Mutating a nanobody against an HTH gntR-type domain-containing protein

The target, an HTH gntR-type domain-containing protein: MEAIRPVRRTLLRDRAYEVIRDAIVGGELEPGAVVRDGELAERLGLSRAPVRQAFSRLVDEGLLESKPQSYTRVTPLLTADVRDAAAVVGALHELVTRTGVPRLTTEGVRAMRAANERFAAAVGAGDVDGALRADDALHDVLVEAAGNGAAAATIARYTPLIRRLERRRFGESSCRSAGLHERLIDACAAGDAEEAVRVTAEIWRTLADLADDD

The starting binder, a nanobody of 125 residues: QVQLVESGGGSVQAGGSLRLSCAASGKDLIIVGAGWFRQAPGKEREGVAALEVLTGSTYYADSVKGRFTVSLDNAKNTVYLQMNSLKPEDTALYYCAANLGYRNVNLKPSVYDYWGQGTQVTVSA

Structure prediction before any mutation:
């Protein structure tokens, strides 16, 4: 008897989650804003169930907070929480860099360079969303090459918290990141995992430094 | 692929009303930002009205504020522009625009990824 394989499809709760997450990260849903699943469901043209499921995931991930029988709202942007998230994400990026560089293909290096070109173009155009998407694409090459699903999932869980602050301070981070991207890619092209890890650590330390102050 | 098709344009006398519709079609479509733009002969395209879906925030050009209303029926994937108290200077080709991914929604064309081909509105004195 052959095993039945499930059909993959995009679930409405996943689409609702992504839309709401991105609005929180982008600041359209501001810190402290009260959100209601019925209102958002109506606005998005969805039933309440997928929106409620998205809310549950966003609460678990620290982007929403819920007081039972009271309110659900966008969490405040706390620099200590960002610093803690950056430390965890940074450590995991070091791990995936160490294991991913030996597995990286020539196509992988080319993809990193192409992503960095998009990053530079977006920075020059003042396109913050484009720059952050290109930054994600650059680092995702190493995440994919490492093949560590647990690391990938944990990075994905905490990265939005970091992006909330990074968007606010984009000018500071973009200057430092541009030089470090080139060093990382060069180390990857040379197969120099030790240097790639050192540059990765510097990148994420720089992002953690954005959380110092205020 | 996302397609936007405007309808409801036409000719009216000054003081009249029109309602424009913009039907959006596409796979797994959730509209998160919608806008209406217009271009009169010899002028640049200008933003008329915009709606940020998740917050419900609306934006209007000063020249139409109080006369025009933007809305969205996400169940029908249709964006509307209700135009009241029309004036001859409202004569233009009207375009629908939409976003499926997040950007700050406003009256600038650069924030919209998808555009219709336009519908003509003519207001006679």
């Amino acid at each position: 008897m052959e095993a039945i394989r499930p059909v993959r499809r995009t679930l409405l709760r996943d689409r609702a989650y992504e839309v709401i997450r991105d609005a929180i990260v982008g600041g359209e849903l501001e810190p402290g804003a009260v959100v209601r699943d019925g209102e958002l469901a109506e606005r998005l043209g969805l039933s309440r169930a997928p929106v409620r499921q998205a809310f549950s995931r966003l609460v678990d991930e620290g982007l929403l907070e819920s007081k039972p029988q009271s309110y659900t709202r966008v969490t405040p942007l706390l620099t200590a929480d960002v610093r803690d998230a950056a430390a965890v994400v940074g450590a995991l990026h070091e791990l995936v860099t160490r294991t991913g560089v030996p597995r990286l293909t020539t196509e992988g290096v080319r993809a990193m360079r192409a992503a960095n070109e998009r990053f530079a173009a977006a920075v020059g155009a003042g396109d913050v969303d484009g720059a952050l998407r290109a930054d994600d694409a650059l680092h995702d090459v190493l995440v994919e090459a490492a093949g560590n699903g647990a690391a990938a999932a944990t990075i994905a869980r905490y990265t939005p918290l970091i992006r909330r602050l990074e968007r606010r301070r984009f000018g500071e981070s973009s200057c430092r990141s541009a030089g470090l991207h080139e060093r990382l890619i060069d180390a990857c092209a040379a197969g120099d995992a030790e240097e790639a890890v050192r540059v990765t650590a510097e990148i994420w330390r720089t992002l953690a430094d954005l959380a110092d102050d205020d | 692929q996302v397609q936007l098709v405007e309808s409801g344009g036409g000719s009216v006398q000054a003081g009249g009303s029109l309602r424009l519709s913009c039907a959006a079609s596409g796979k797994d479509l959730i509209i998160v930002g919608a806008g209406w733009f217009r271009q009169a002969p010899g002028k640049e395209r200008e933003g008329v009205a915009a709606l940020e879906v998740l917050t419900g925030s609306t934006y209007y050009a000063d020249s139409v504020k109080g006369r025009f209303t933007v809305s969205l029926d996400n169940a029908k994937n249709t964006v509307y522009l209700q135009m009241n108290s029309l004036k001859p200077e409202d004569t233009a080709l009207y375009y629908c625009a939409a976003n499926l991914g997040y950007r700050n929604v406003n009256l600038k064309p650069s924030v919209y990824d998808y555009w219709g081909q336009g519908t003509q509105v003519t207001v006679s004195a």

The site has a hydrophobic patch, including target Val19, Ala23, Leu44 and Leu46, bordered by the charged Arg15, Asp22, Glu28 and Arg43. The nanobody meets it with three loops: CDR1 supplies Ile30 and Val32, CDR2 residues 52 to 55, and CDR3 Tyr102 and Arg103. Its framework adds Asn74.

Numbering is sequential along each chain and follows no antibody scheme, and every mutation is in the binder. Nothing here is measured; all structures and effects are predicted. Each trial is built on, and compared with, the best design so far.

1. Which direction does predicted binding move with leucine 54 to isoleucine and leucine 100 to valine? Result: Upward. Binder Leu54 lies against target Val19 and Leu44. Isoleucine, which branches closer to the backbone, meets target Val19, Ala23, Leu29 and Leu40 and keeps the backbone hydrogen bond to Arg43. Binder position 100, in CDR3, goes from no lasting contact to grazing target Arg15. A better hydrophobic fit at 54 is plausible, though the two effects cannot be separated. Both mutations are carried forward.

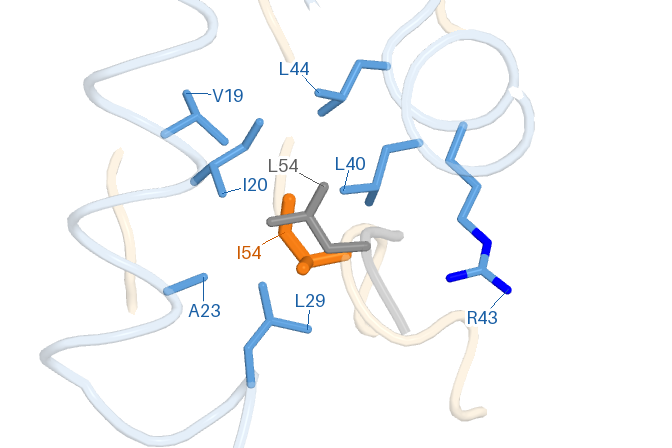
Leucine 54 to isoleucine near target Val19, Ala23, Leu29 and Leu40, with the old side chain gray, the new one orange and target residues blue. Dashes in these pictures mark polar contacts in a single prediction; the text follows the consensus of the predictions, so the two can differ.

2. Is predicted binding lower or higher after valine 100 to isoleucine and arginine 103 to tyrosine? Result: Lower. Ile100 makes a backbone hydrogen bond to target Arg15. Tyr103 removes a positive charge near target Arg133 but only brushes target Glu28 and Asp129, while binder Tyr102 loses target Gly26. The contacts offer no clear reason for the decline, and neither mutation is kept.

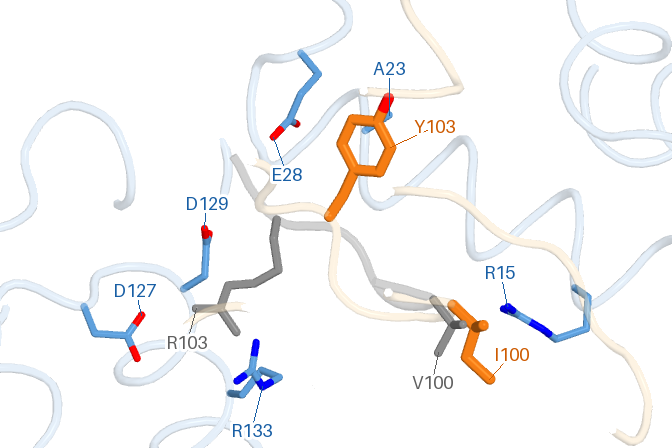
Valine 100 to isoleucine and arginine 103 to tyrosine, with target Arg15, Glu28, Asp129 and Arg133.

3. Is complex formation predicted to be favoured or disfavoured by valine 100 to tyrosine and asparagine 104 to lysine? Result: Neither; it is about the same. Tyr100 grazes target Arg15 just as valine does. Binder Asn104 skims target Glu28, Asp129 and Arg167, whereas lysine makes a backbone hydrogen bond to Glu28. Binder Tyr102 loses its packing on that glutamate, so gain and loss may cancel. The pair is set aside.

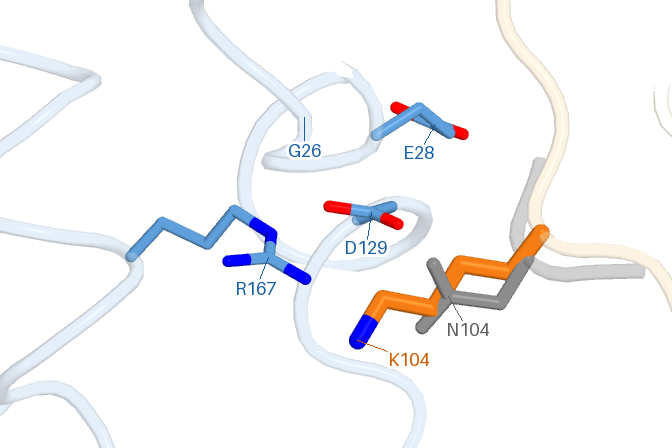
Asparagine 104 to lysine, with target Gly26, Glu28, Asp129 and Arg167.

4. Do valine 32 to threonine and isoleucine 54 to glutamine strengthen the binder's modelled hold? Result: No, it gets far weaker. Both original side chains touch target Val19, and Ile54 reaches further across the hydrophobic patch. The variant cannot be placed reliably, so its contacts are unknown. Burying glutamine's polar amide among nonpolar groups could be costly. Both mutations are dropped.

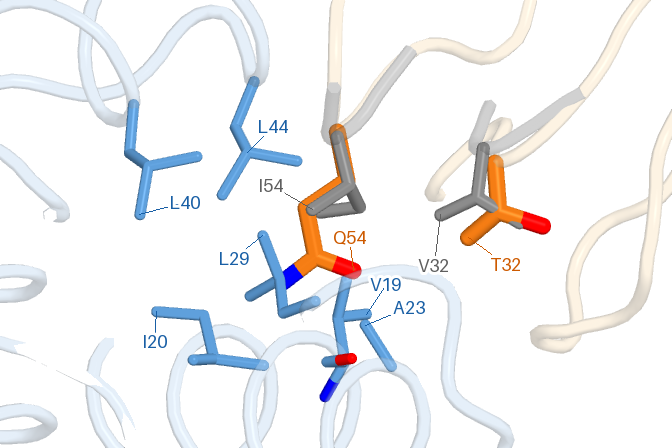
Valine 32 to threonine and isoleucine 54 to glutamine, overlaid on the earlier pose, with target Val19, Ala23 and Leu29.

5. Do valine 32 to tyrosine and valine 53 to aspartate leave predicted affinity intact? Result: No, it drops sharply. Binder Val32 rests on target Val19, and binder Val53 on target Arg43. Aspartate might seem a natural partner for arginine, but no dependable binding geometry emerges. Crowding by tyrosine or lost nonpolar packing at 53 could be responsible. Neither is kept.

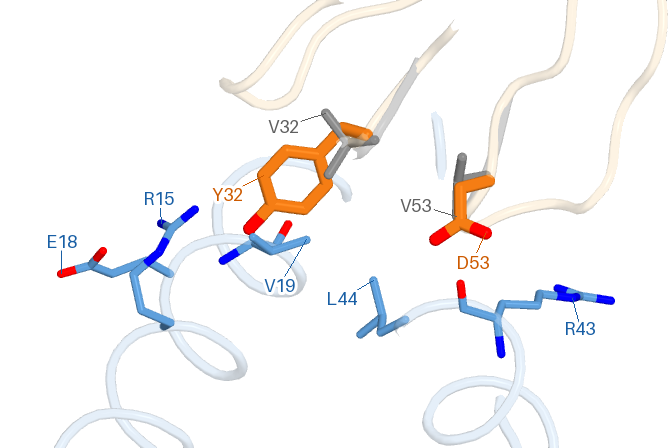
Valine 32 to tyrosine and valine 53 to aspartate, overlaid on the earlier pose, with target Val19 and Arg43.

6. How, do glutamate 52 to glutamine and asparagine 104 to arginine change binding? Result: They boost predicted binding. Gln52 still lies against target Glu28, but without glutamate's repelling charge. Arg104 replaces glancing contacts with a salt bridge to that same Glu28 and a hydrogen bond to the backbone of target Gly26, although it nears target Arg167. Binder Ile54 also picks up target Leu44. Both mutations appear to suit the acidic residue, and both are carried forward.

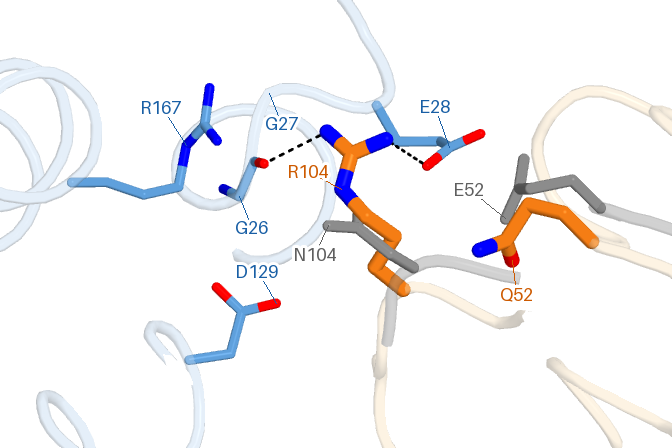
Glutamate 52 to glutamine and asparagine 104 to arginine, with target Gly26, Glu28 and Arg167.

7. Which way does computed binding move with threonine 55 to valine and tyrosine 102 to serine? Result: Downward. Val55 touches target Glu28 as threonine does. Binder Tyr102, however, spreads over target Asp22, Ala23, Gly26 and Glu28, and the small serine holds none of them. Binder Ile54 also loses target Leu44. Reduced packing is the likely cost, and the pair is dropped.

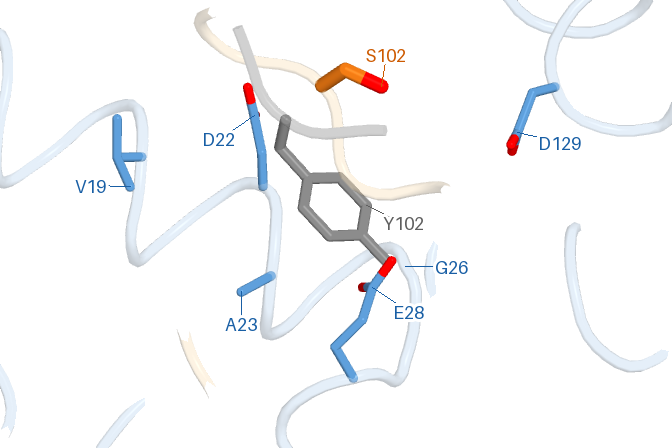
Tyrosine 102 to serine, with target Asp22, Ala23, Gly26 and Glu28.

8. Is modelled binding lower or higher after valine 32 to threonine and glycine 56 to tryptophan? Result: Higher. Threonine, close to valine in shape, keeps the contact with target Val19. Binder Gly56 scarcely reaches target Arg43, whereas tryptophan lies against it. Aromatic rings pair well with arginine, which may outweigh two lost contacts, binder Ile54 with target Leu44 and binder Tyr102 with target Gly26. The gain belongs to the pair, and both are carried forward.

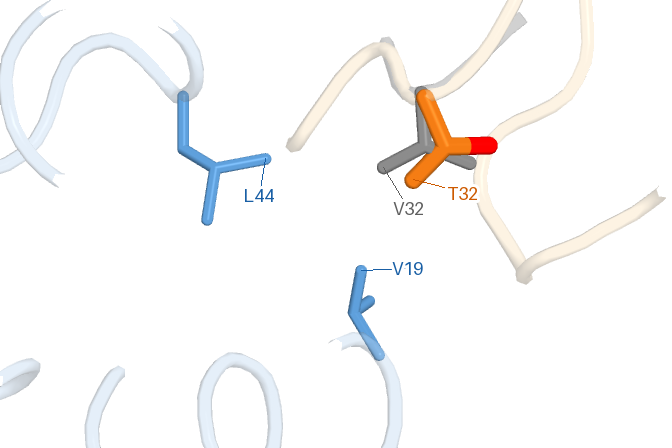
Valine 32 to threonine, with target Val19 and Leu44.

9. Is complex formation expected to be favoured or disfavoured by isoleucine 30 to leucine and tyrosine 102 to arginine? Result: Disfavoured. Leu30 keeps the same target partners, Arg15, Leu44 and Leu46. Arg102 finds no stable partner, giving up tyrosine's packing on target Asp22, Ala23 and Glu28 and its hydrogen bond to Glu28. Binder Gln52 and Thr55 also lose interactions with that glutamate. Gains at binder Ile54 and Arg103 apparently do not compensate, and neither mutation is kept.

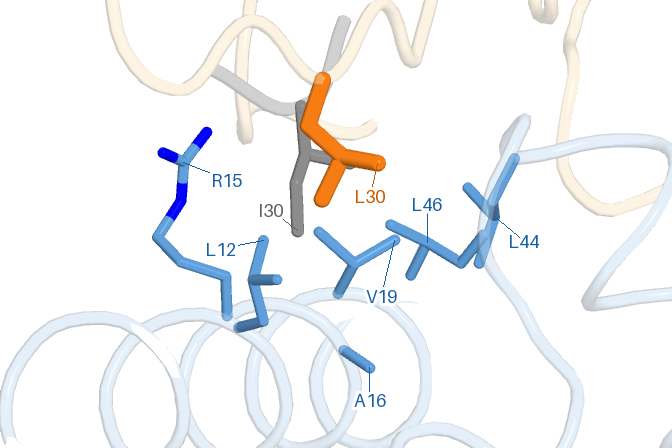
Isoleucine 30 to leucine, with target Arg15, Leu44 and Leu46.

10. Do glutamine 52 to isoleucine and tyrosine 102 to valine strengthen the predicted hold on the target? Result: No, it gets weaker. Ile52 only skims target Glu28, where glutamine packs, and Val102 retains just target Asp22 of tyrosine's partners. Binder Thr55 loses its hydrogen bond to target Glu28 too. Thinner contact around this glutamate probably contributes. The best design so far stands.

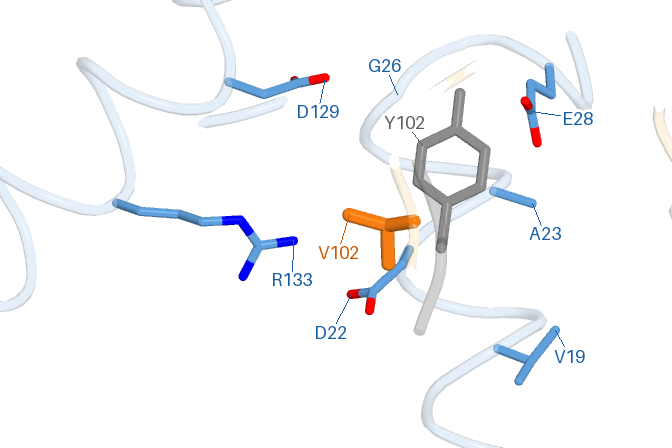
Tyrosine 102 to valine, with target Asp22, Ala23 and Glu28.

11. Do threonine 32 to asparagine and arginine 104 to tyrosine leave computed affinity intact? Result: No, it falls steeply. Asn32 still touches target Val19. Tyr104 trades arginine's bonds to target Gly26 and Glu28 for a backbone hydrogen bond to target Asp129. Binder Thr55 and Tyr102 also lose their hydrogen bonds to target Glu28, suggesting that a whole polar network comes apart. Both mutations are discarded.

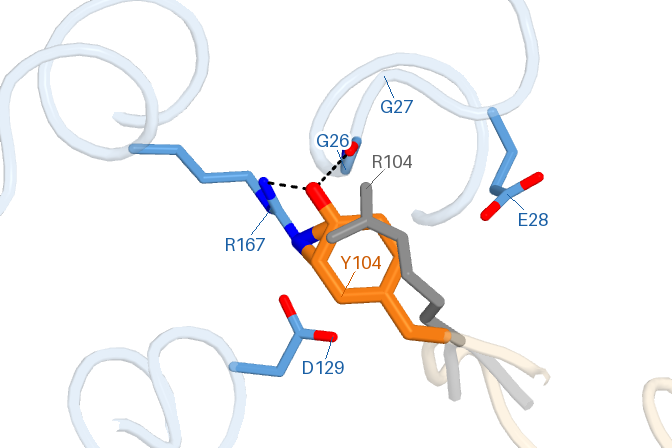
Arginine 104 to tyrosine, with target Gly26, Glu28 and Asp129.

12. How, briefly, do valine 53 to tryptophan and threonine 55 to asparagine change binding? Result: They erode predicted binding severely. Trp53 adds target Val19 and Leu44 to valine's contact with Arg43. Asn55 gives up threonine's hydrogen bond and packing with target Glu28, and binder Asn74 loses target Gly45. Those losses, or strain from the large ring, may matter, but the contacts do not explain so large a fall. Neither is kept.

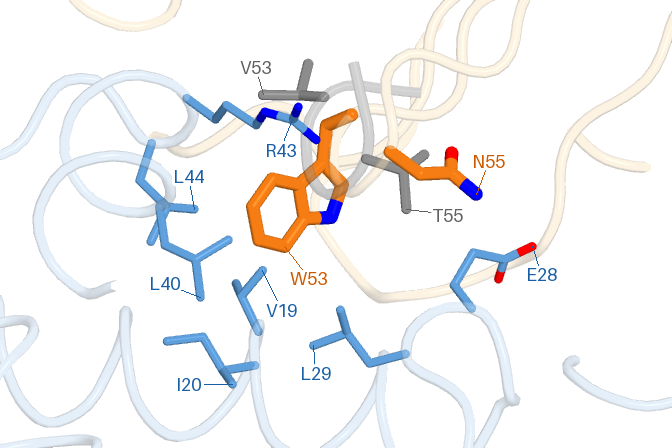
Valine 53 to tryptophan and threonine 55 to asparagine, with target Val19, Glu28, Arg43 and Leu44.

13. Which direction does modelled binding take with isoleucine 54 to leucine and arginine 103 to tyrosine? Result: Downward. Leu54 leaves target Ala23 and Leu29 for Val19 and Leu44. Binder Arg103 rests against target Arg133 despite their like charges, while tyrosine makes no lasting contact. Binder Tyr102 also loses its hydrogen bond to target Glu28. Any relief from repulsion seems too small to cover these changes, and the pair is dropped.

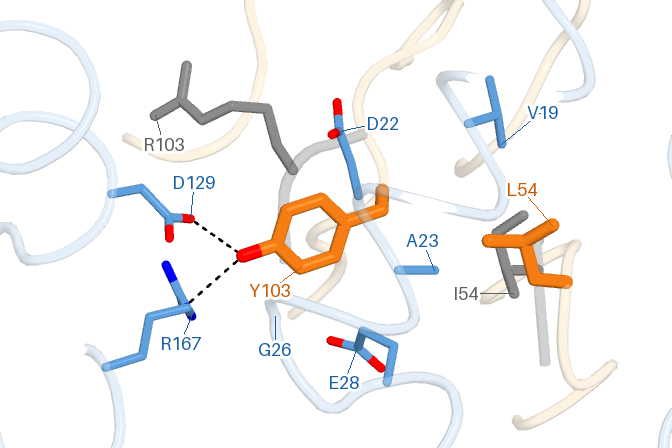
Isoleucine 54 to leucine and arginine 103 to tyrosine, with target Val19, Ala23, Glu28 and Asp129.

14. Is complex formation predicted to be favoured or disfavoured by tyrosine 59 to phenylalanine and tyrosine 102 to glutamate? Result: Neither; it is essentially unaffected. Binder position 59, in CDR2, loses only a faint touch on target Glu28. Glu102 loses that residue too, but still lies against target Asp22 and Ala23. That packing may suffice, though the contacts do not show why an acid is tolerated among acids. Neither mutation is adopted.

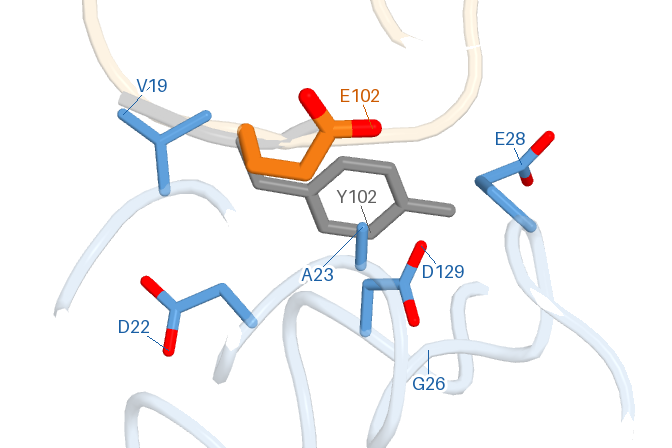
Tyrosine 102 to glutamate, with target Asp22, Ala23 and Glu28.

15. Do the predictions favour or disfavour the complex after glycine 101 to aspartate and tyrosine 102 to phenylalanine? Result: Neither; little changes. Asp101 forms a salt bridge to target Arg15 where glycine has no steady partner, but binder Asp28 and Ile30 lose their contacts with that arginine. Phe102 keeps tyrosine's packing and adds target Val19, while losing the hydrogen bond to target Glu28. The exchanges appear to balance, and the best design so far stands.

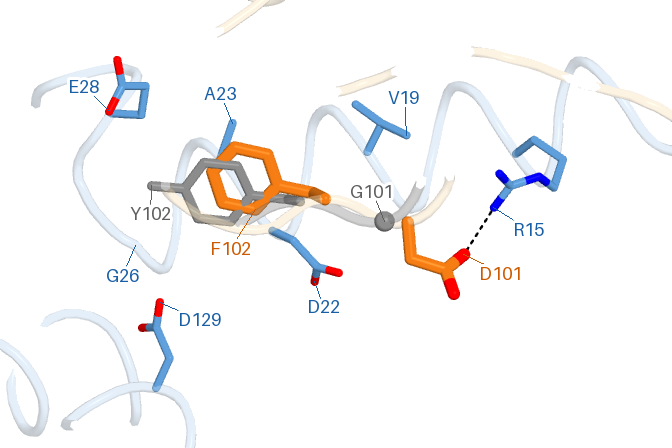
Glycine 101 to aspartate and tyrosine 102 to phenylalanine, with target Arg15, Asp22, Ala23 and Glu28.

16. Do isoleucine 31 to lysine and isoleucine 54 to phenylalanine strengthen the computed grip? Result: No, it becomes much weaker. Binder Ile31 only grazes target Leu44, while binder Ile54 sits against target Ala23 and Leu29. The variant yields no trustworthy pose. Phenylalanine may be too bulky for the space, or lysine's charge may be unwelcome beside the hydrophobic patch. Both are dropped.

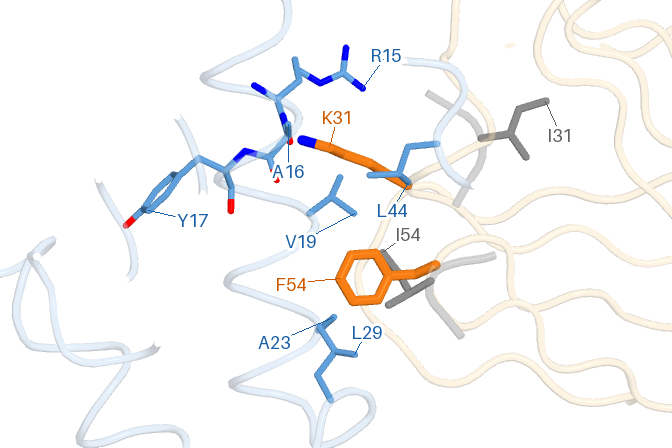
Isoleucine 31 to lysine and isoleucine 54 to phenylalanine, overlaid on the earlier pose, with target Ala23, Leu29 and Leu44.

17. Do threonine 32 to leucine and arginine 104 to aspartate leave expected affinity intact? Result: No, it drops. Leu32 maintains the contact with target Val19. Asp104 loses arginine's salt bridge and hydrogen bond and hardly reaches target Glu28, whose charge it now shares. Binder Thr55 loses its hydrogen bond there as well. The charge reversal is the likelier cause, and neither mutation is kept.

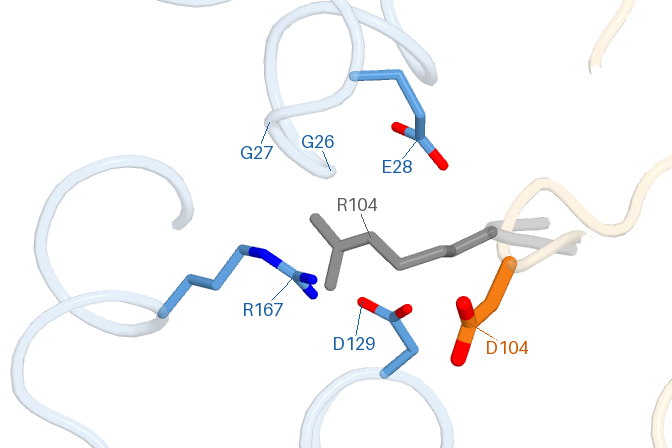
Arginine 104 to aspartate, with target Gly26, Glu28 and Arg167.

18. What, in short, do isoleucine 54 to leucine and tryptophan 56 to glycine do to binding? Result: They erode predicted binding. Leu54 again swaps target Ala23 and Leu29 for Val19 and Leu44, and Gly56 has no ring to lay against target Arg43. New backbone hydrogen bonds, from binder Leu54 to target Glu28 and binder Thr55 to target Arg43, seem not to repay the lost packing. Neither reversion is kept.

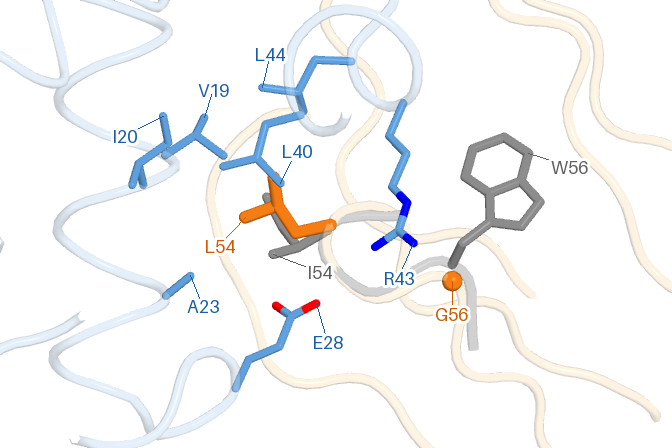
Isoleucine 54 to leucine and tryptophan 56 to glycine, with target Val19, Ala23, Arg43 and Leu44.

The best design overall comes from trial 8 and combines the mutations of trials 1, 6 and 8, giving binder Thr32, Gln52, Ile54, Trp56, Val100 and Arg104. Its interface is modelled with confidence, and it is predicted to bind far better than the start.

Its sequence: QVQLVESGGGSVQAGGSLRLSCAASGKDLIITGAGWFRQAPGKEREGVAALQVITWSTYYADSVKGRFTVSLDNAKNTVYLQMNSLKPEDTALYYCAANVGYRRVNLKPSVYDYWGQGTQVTVSA

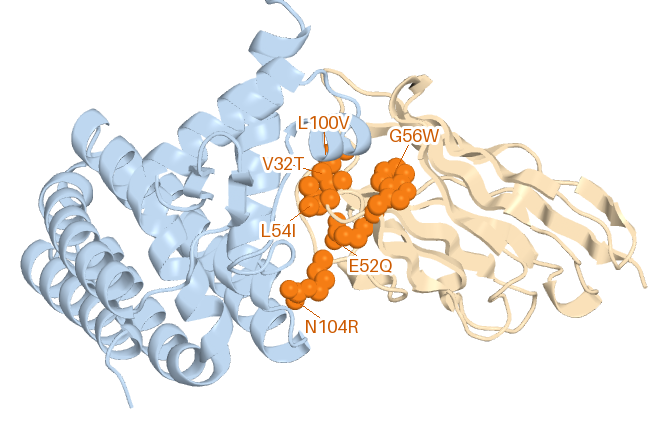
The final complex, with the target pale blue, the binder pale orange and the side chains that differ from the start as orange spheres.

What, then, does this target want from a binder? Because the mutations come in pairs, each preference is an inference. Around target Glu28, the predictions favour a polar network: neutral Gln52, hydrogen-bonding Thr55, and Arg104, which supplies a salt bridge and also reaches the backbone of target Gly26. Positive charge alone may not suffice, since the variant with lysine at 104 shows no salt bridge and no gain.

On the hydrophobic patch and its rim, they favour isoleucine at binder position 54, reaching target Ala23 and Leu29, with compact Val53 and broad Trp56 against target Arg43. An aliphatic residue at binder position 30 covers target Leu44 and Leu46, and a small one at 32 meets target Val19. Binder position 102 appears to need a side chain that spans target Asp22 and Ala23, as tyrosine, phenylalanine and glutamate do.

The predictions argue against serine, valine or arginine at binder position 102, tyrosine at 103, tyrosine or aspartate at 104, and leucine, glutamine or phenylalanine at 54. They also show that extra contacts need not improve a design, particularly when existing ones are lost in exchange.